Side-chain changes in a minibinder against an Oceanotoga HAD superfamily hydrolase

The surface covered by the binder was a mostly helical patch on a HAD superfamily hydrolase (TIGR01549 family) from Oceanotoga, with nonpolar side chains set among charged and polar ones. The binder was a 63-residue miniprotein that presented two helices to this patch.

Target sequence, possibly one domain of the protein: MYIFLDYDGTLTKTEENQYTMYFFKKFFEYHNIDFNKNIKLMLHTLEYVIKNDDITISNYDKYLNKLGEDSDKSREYWEEQFNIYYNEGYDEIKTIINPNEELIELLKKNKNNKLIFASNPLIPEICVHKRINFINMKKEDYIYISTMENSTSTKPNPHYFKNILRVLNAQADECVMIGDSDNDRACTKVGIDFIHVDETEKWKELLKDN

Starting binder sequence: MDRYDLQEILISAAFDLVDEGVVDEDVEFYIGLSQLLKDFKESDDPEKFVEESLEKFRKLRNQ

Modelled complex:
């Protein structure tokens, strides 16, 4: 069985807004960039990417192109600032990560299922690999990892789920998603069963067999 | 004023409390900010929500 896994609020008890606010606060601090003057730009650009249905452009390019268009700095400026922080400062993000230990331990013990990292693909690959390490997992534990670079849509767009099924040559009835939001529940629109992370009895039953 | 402008006002005001030393920038601050943004998103009257939130922040400055 294929298991799609959300990260924020699912593999971690840390909520998405906790992460997003902490990330941008620390990113701006690292570069001595004024938070209040730039936070609106960053959040508006995330929303633009989420709502941008153009499947021919990566979410990575959508985000950086929009930043260059909407600011007095180029795409290349922002890309450099982000890459510096990803490589040099991102490890401090671990301090706010609260792993969902019981779920993670069951996923590690269950060798018969194929894990898909299905966090909304607004985070570049280098950071996604670090986020996986923050919860004591490895990128090799996942047969597919959604990243900003390899995705051209986001949840709840059905294309996001359909594209992963196509890449894996998987049937929707072979899949289940564990998540915490309506964006995750959108998997049911393409025939993937959904288990909410609060339904602990359901995912314990799913994962009890080795 | 649209929801994005109002959201930015809330976020900036919360971090101003941190920068002014009124509250500590710790895990509890980020949990509280996360909850504030969820409540804002579900608000029927976003402008009133922001006004009431800013009044609460002013009261924190006076403690």
């Amino acid at each position: 069985m294929y298991i799609f896994l959300d990260y924020d609020g699912t593999l971690t008890k840390t909520e998405e807004n906790q992460y997003t606010m902490y990330f941008f606060k620390k990113f701006f601090e690292y570069h001595n960039i004024d938070f209040n003057k730039n936070i609106k730009l960053m959040l508006h650009t995330l929303e633009y990417v989420i709502k941008n249905d153009d499947i021919t452009i990566s979410n990575y390019d959508k985000y950086l192109n929009k930043l260059g268009e909407d600011s007095d700095k180029s795409r290349e400026y922002w890309e450099e600032q982000f890459n510096i922080y990803y490589n040099e400062g991102y490890d401090e993000i671990k301090t706010i990560i609260n792993p969902n230990e019981e779920l993670i331990e069951l996923l590690k013990k269950n060798k018969n299922n194929k894990l898909i990292f299905a966090s909304n693909p607004l985070i570049p690959e280098i950071c996604v690999h670090k986020r996986i390490n923050f919860i004591n997992m490895k990128k090799e534990d996942y047969i597919y990892i959604s990243t900003m670079e390899n995705s051209t849509s986001t949840k709840p767009n059905p294309h996001y789920f359909k594209n992963i099924l196509r890449v894996l040559n998987a049937q929707a009835d072979e899949c289940v998603m564990i998540g915490d939001s309506d964006n995750d529940r959108a998997c049911t629109k393409v025939g993937i069963d959904f288990i909410h992370v609060d339904e602990t009895e359901k995912w314990k039953e799913l994962l009890k067999d080795n | 004023m649209d929801r994005y402008d109002l959201q930015e006002i809330l976020i900036s005001a919360a971090f101003d409390l941190v920068d002014e030393g009124v509250v500590d920038e710790d895990v509890e601050f980020y949990i509280g900010l996360s909850q504030l943004l969820k409540d804002f998103k579900e608000s029927d009257d976003p402008e009133k929500f922001v006004e009431e939130s800013l009044e609460k922040f002013r009261k924190l400055r006076n403690q």

Every structure and outcome described here was computed, and none was measured. Each variant was compared with the parent, meaning the best design up to that point.

The first edit, L33F, replaced a leucine in the binder's second helix that packed against the target's Met21. The variant scored far below the parent. It could not be placed confidently on the target, perhaps because a rigid ring needed more room than the leucine had occupied.

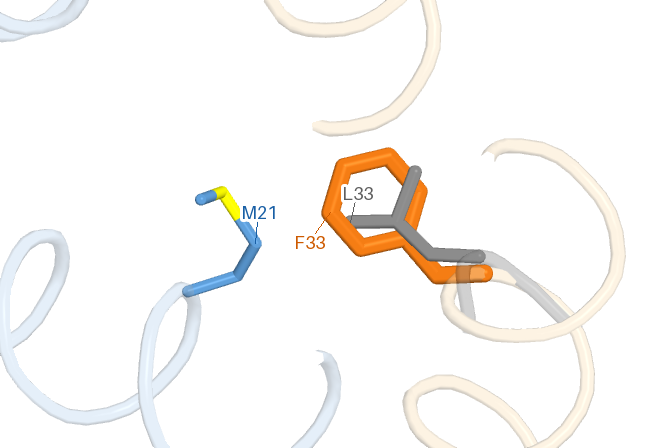
L33F beside the target's Met21, with the old side chain in gray, the new one in orange and target residues in blue. In every panel, a dashed line is a polar contact in that particular model; some don't hold up in repeat predictions, and the text doesn't count them.

In the binder's first helix, Y4H changed a tyrosine that lay against the target's Glu47 and formed a hydrogen bond to it. This variant was far inferior by the score, and its position on the target was uncertain. The smaller, more polar ring probably supplied too little nonpolar surface.

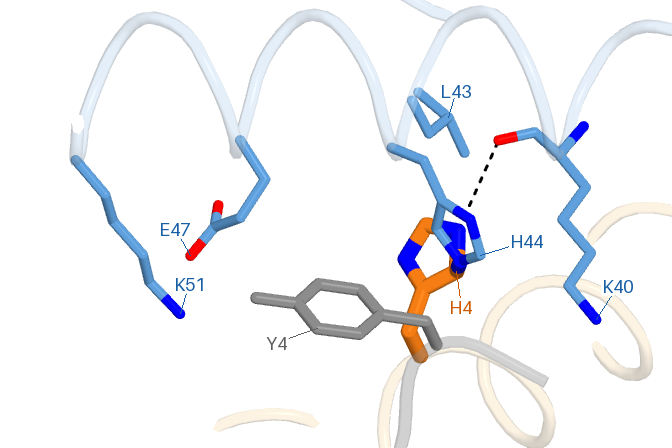
Y4H with the target's Lys40, Leu43, His44, Glu47 and Lys51.

S34H and K38E were made together. The binder's Ser34 had rested on the target's Asn17 and Gln18, while its Lys38 had formed a salt bridge with the target's Glu15. The pair scored far below the parent, with no reliable binding arrangement. Histidine may have crowded the surface and glutamate may have repelled Glu15, but their effects could not be separated.

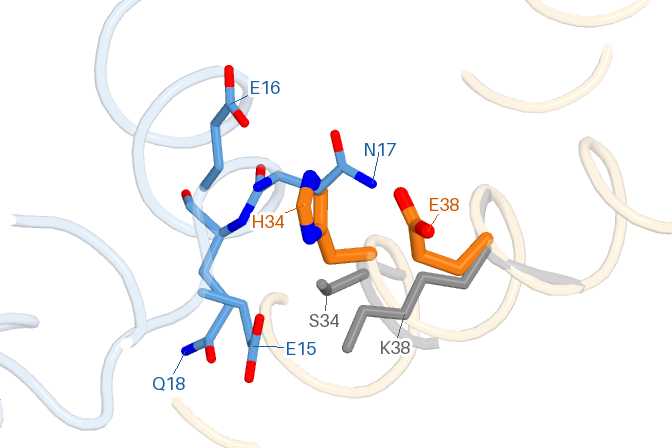
S34H and K38E, laid onto the parent's pose, near the target's Glu15, Glu16, Asn17 and Gln18.

Y4R put arginine in place of the tyrosine that touched the target's Glu47. The result was far inferior by the score. Although arginine could in principle pair with glutamate, no convincing complex emerged, suggesting that complementary charge was no substitute for nonpolar packing here.

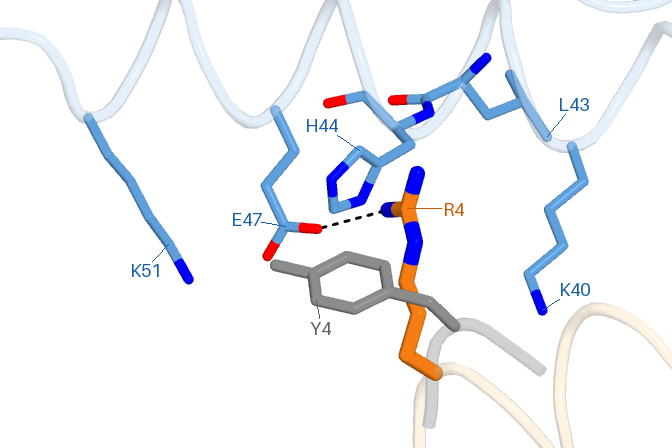
Y4R with the target's Lys40, Leu43, His44, Glu47 and Lys51.

With Y30M, the binder's second helix gave up a tyrosine that packed on the target's Met21 and Tyr22. The variant scored far below the parent and had no well-defined placement. A flexible methionine presumably could not reproduce the broad, flat face of the ring.

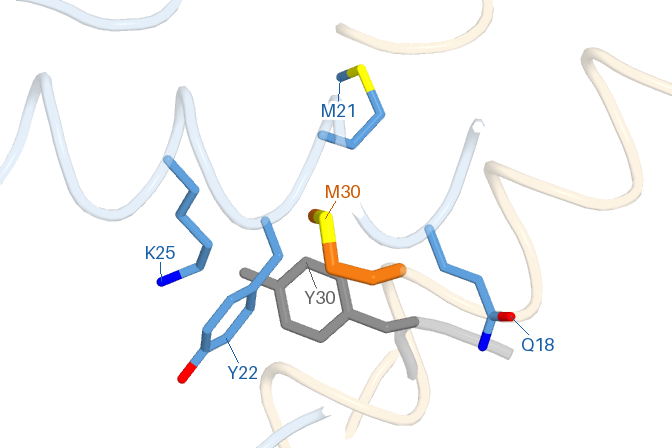
Y30M with the target's Gln18, Met21, Tyr22 and Lys25.

S34T added a methyl group to the serine lying against the target's Asn17 and Gln18. By the score it was far inferior, and the binding mode was again unresolved. The helix may have passed too close to the target to admit a branched side chain.

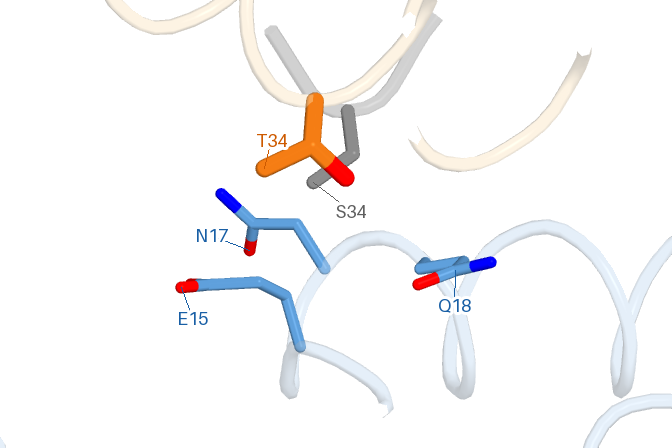
S34T with the target's Glu15, Asn17 and Gln18.

E25T altered a binder loop glutamate that formed a salt bridge with the target's Lys26 but also sat near the like charge of its Glu29. It scored far below the parent, without a trustworthy pose. Losing the bridge, or changing the loop's preferred shape, may have outweighed any relief from repulsion.

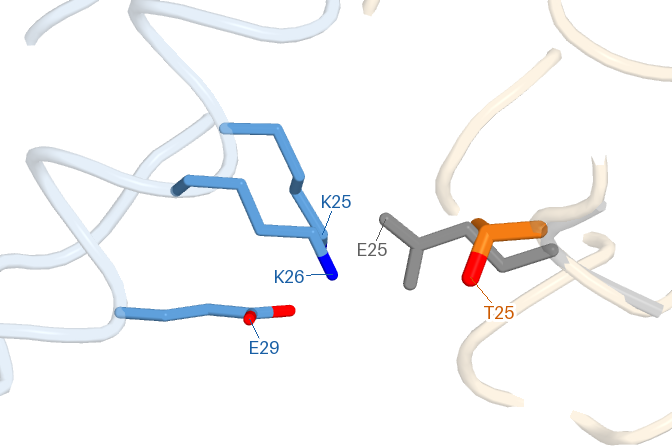
E25T, laid onto the parent's pose, near the target's Lys25, Lys26 and Glu29.

D39N neutralized an aspartate in the binder's second helix that had no steady contact with the target. This variant was superior by the score and became the parent. The asparagine made no steady contact either, so the interface did not explain the gain.

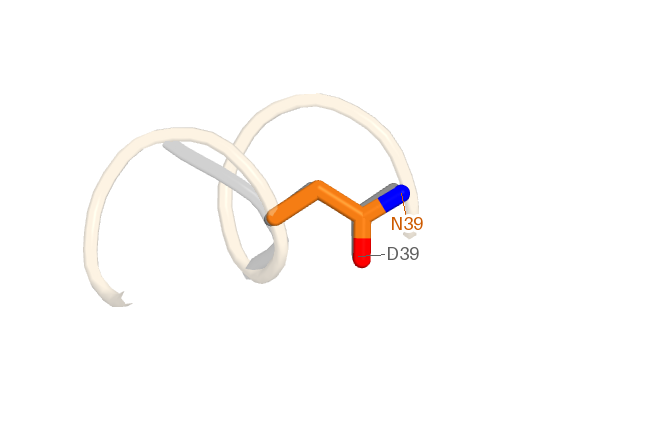
D39N, with no target residue close enough to be drawn.

I31A and S34G shortened two side chains in that helix. The binder's Ile31 had only grazed the target's Gln18, and its Ser34 had packed on Asn17 and Gln18. The variant scored above the parent, and both edits were carried forward. Ala31 still grazed Gln18, while Gly34 lightly touched the target's Glu15, Asn17 and Gln18. The binder's Lys41 gained a hydrogen bond to Asn17, although the salt bridges from its Asp19 and Glu25 to the target's Lys25 and Lys26, respectively, were lost. Less bulk may have let the helix settle differently, consistent with the earlier results for larger residues at position 34, but neither edit could be credited alone.

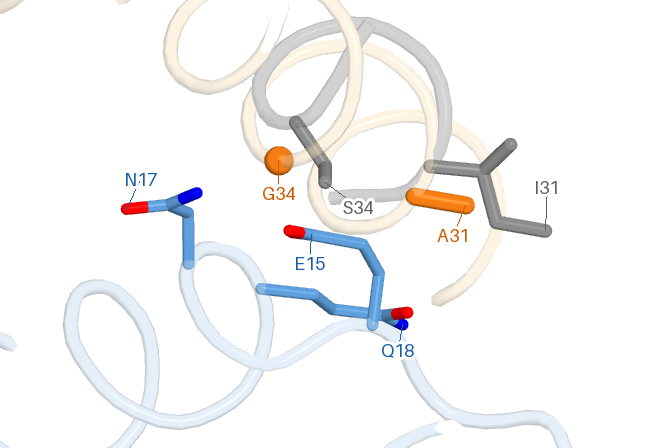
S34G and I31A with the target's Glu15, Asn17 and Gln18.

Y4I replaced the binder's Tyr4, which in this parent packed on the target's Lys40, His44 and Glu47. It proved superior by the score and was retained. Isoleucine kept contact with His44 and Glu47 and exchanged Lys40 for the target's Leu43. Together with the histidine and arginine variants, this suggested that the site favored nonpolar packing and did not require a hydrogen bond.

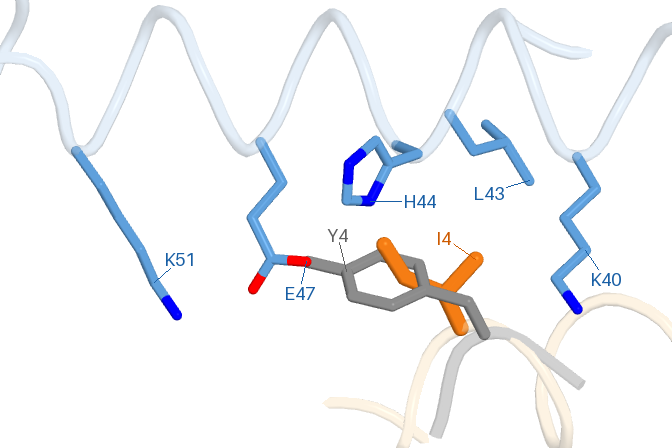
Y4I with the target's Lys40, Leu43, His44, Glu47 and Lys51.

One helical turn along, Q7M changed a binder glutamine that leaned on the target's Leu43. The variant scored about level with the parent and was not kept. Methionine leaned on the same leucine, so either long side chain seemed adequate.

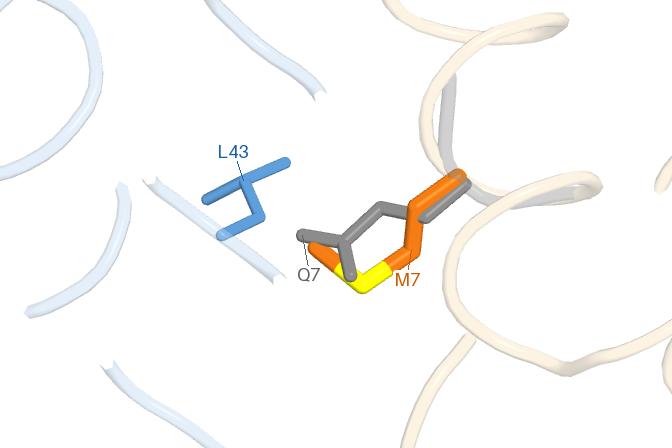
Q7M beside the target's Leu43.

F15M was combined with V27I. The binder's Phe15 had packed on the target's Lys25 and Phe35, and its Val27 had brushed the target's Gln18, Thr95 and Ile96. The combination was inferior by the score. Met15 retained Phe35 but not Lys25, Ile27 packed on Thr95, and the binder's Ile4 and Gln7 both lost contact with the target's Leu43. Removing the ring may have shifted the first helix, though V27I could also have contributed.

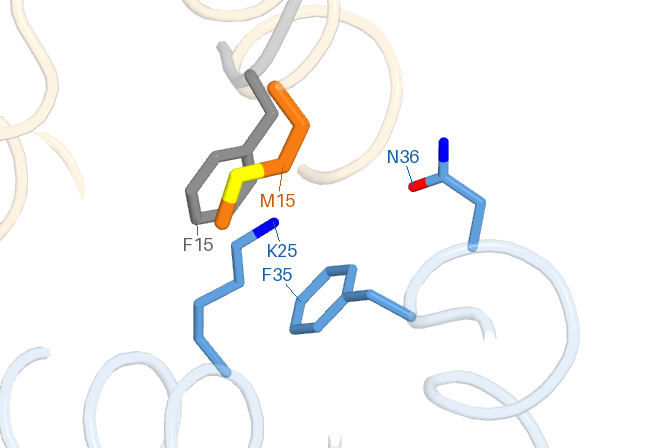
F15M with the target's Lys25, Phe35 and Asn36.

A31R lengthened a binder side chain that made only glancing contact with the target's Gln18. By the score the two designs were comparable, and the parent stayed. Arginine likewise only glanced off Gln18, while elsewhere the binder's Glu8 gained a salt bridge to the target's Lys40. Position 31 apparently had room for a long residue.

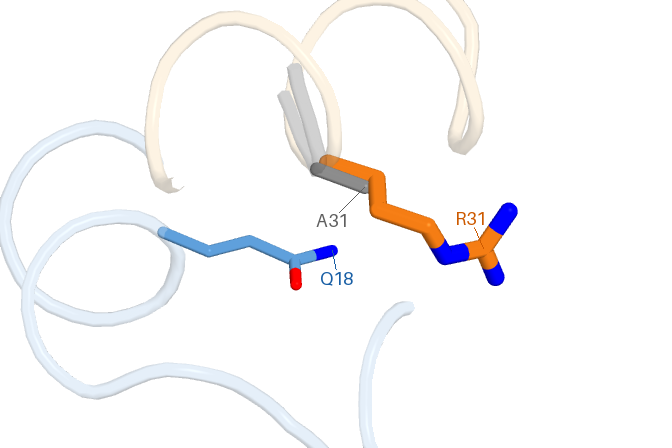
A31R beside the target's Gln18.

L33Y introduced a tyrosine where the binder's leucine met the target's Met21. This variant scored far below the parent. Tyr33 still packed on Met21, which the binder's Phe15 now reached as well, and its Glu8 formed a salt bridge with the target's Lys40. However, the binder's Leu37 lost Met21 and its Gln7 lost the target's Leu43. As with phenylalanine, the ring seemed too bulky for the surrounding packing.

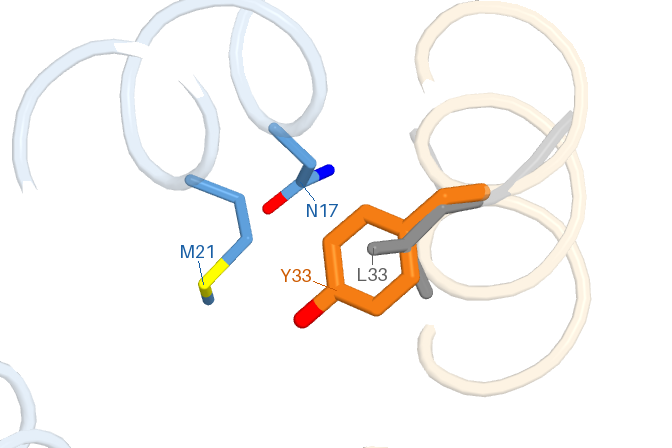
L33Y with the target's Asn17 and Met21.

M1L and D26T changed two binder loop residues, neither in steady contact with the target. The score was essentially unchanged, and the edits were set aside. The new residues also formed no lasting contacts, which probably accounted for the small effect.

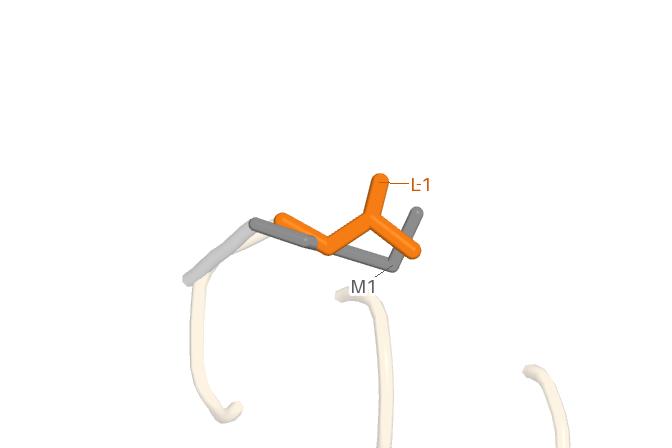
M1L, with no target residue close enough to be drawn.

I4T exchanged the binder isoleucine that packed on the target's Leu43, His44 and Glu47 for threonine. The variant was inferior by the score. Thr4 held only His44, and the binder's Gln7 lost Leu43 too. Threonine is branched like isoleucine, but was probably too short and polar to cover this site.

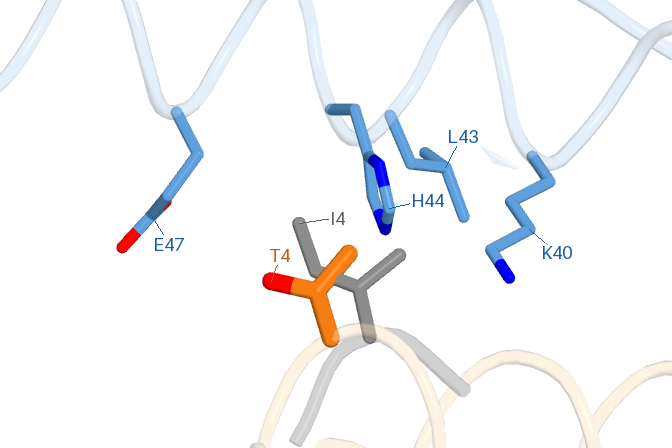
I4T with the target's Lys40, Leu43, His44 and Glu47.

D5K and Y30H affected both binder helices. Asp5 had formed a salt bridge with the target's Lys40, and Tyr30 had spanned the target's Gln18, Met21, Tyr22 and Lys25. The variant scored far below the parent and could not be positioned with confidence. Lysine facing lysine and a smaller ring at position 30 were both plausible causes, although only position 30 had also been changed on its own.

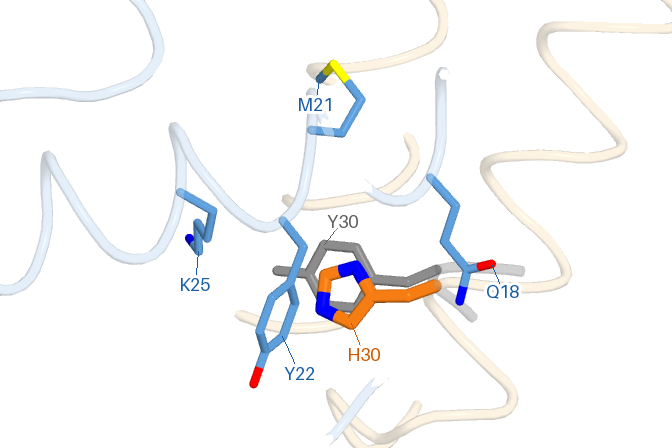
Y30H with the target's Gln18, Met21, Tyr22 and Lys25.

V27K placed a charge where the binder's valine brushed the target's Gln18, Thr95 and Ile96. It scored on a par with the parent and was not adopted. Lysine made only light contact with Gln18 and Thr95, as might be expected at the rim of an interface.

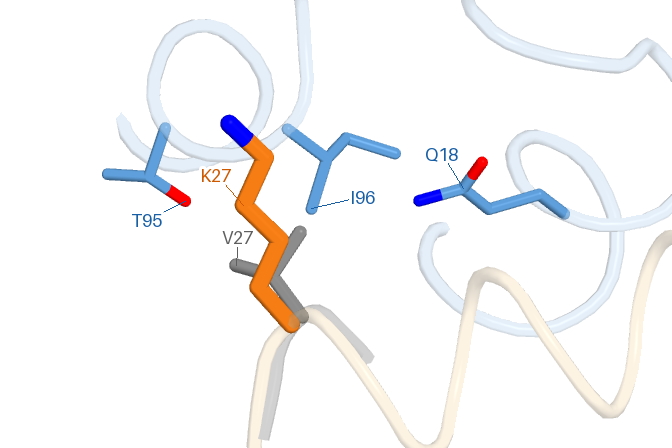
V27K with the target's Gln18, Thr95 and Ile96.

The best design overall carried Y4I, I31A, S34G and D39N. It scored far above the starting design, and its interface was predicted with confidence.

Final binder sequence: MDRIDLQEILISAAFDLVDEGVVDEDVEFYAGLGQLLKNFKESDDPEKFVEESLEKFRKLRNQ

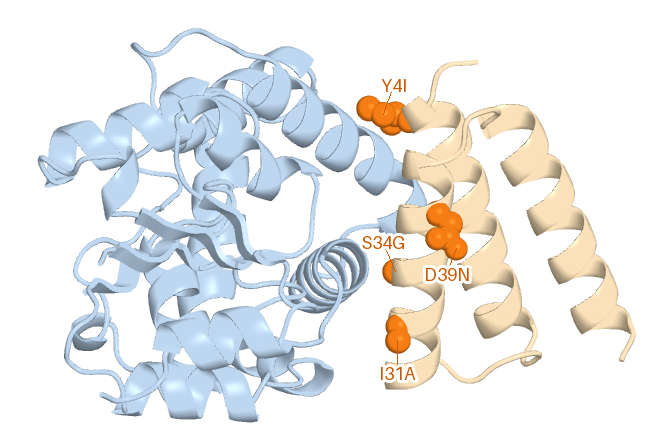
The final complex, with the target in pale blue, the binder in pale orange and the side chains that differ from the start as orange spheres.

The predictions favored a binder that covered the target's Met21 and Phe35 with closely fitted nonpolar side chains. The binder's Ile11, Tyr30, Leu33 and Leu37 surrounded Met21, while its Ile11 and Phe15 met Phe35, although positions 11 and 37 were never varied. The preferred residues were tyrosine at binder position 30, leucine at 33 and isoleucine at 4, the last against the target's Leu43, His44 and Glu47. Phenylalanine at 15 and glycine at 34 were also favored, on the weaker evidence of paired edits. Around this core, the binder's Asp5 paired with the target's Lys40, its Lys38 lay against Glu15, and its Lys41 formed a hydrogen bond to Asn17. Binder positions 7, 27 and 31 tolerated change. The predictions argued against aromatic rings at 33, residues larger than serine at 34, small polar or charged residues at 4 and removal of the tyrosine at 30, and less directly against reversing the charges at 5 and 38.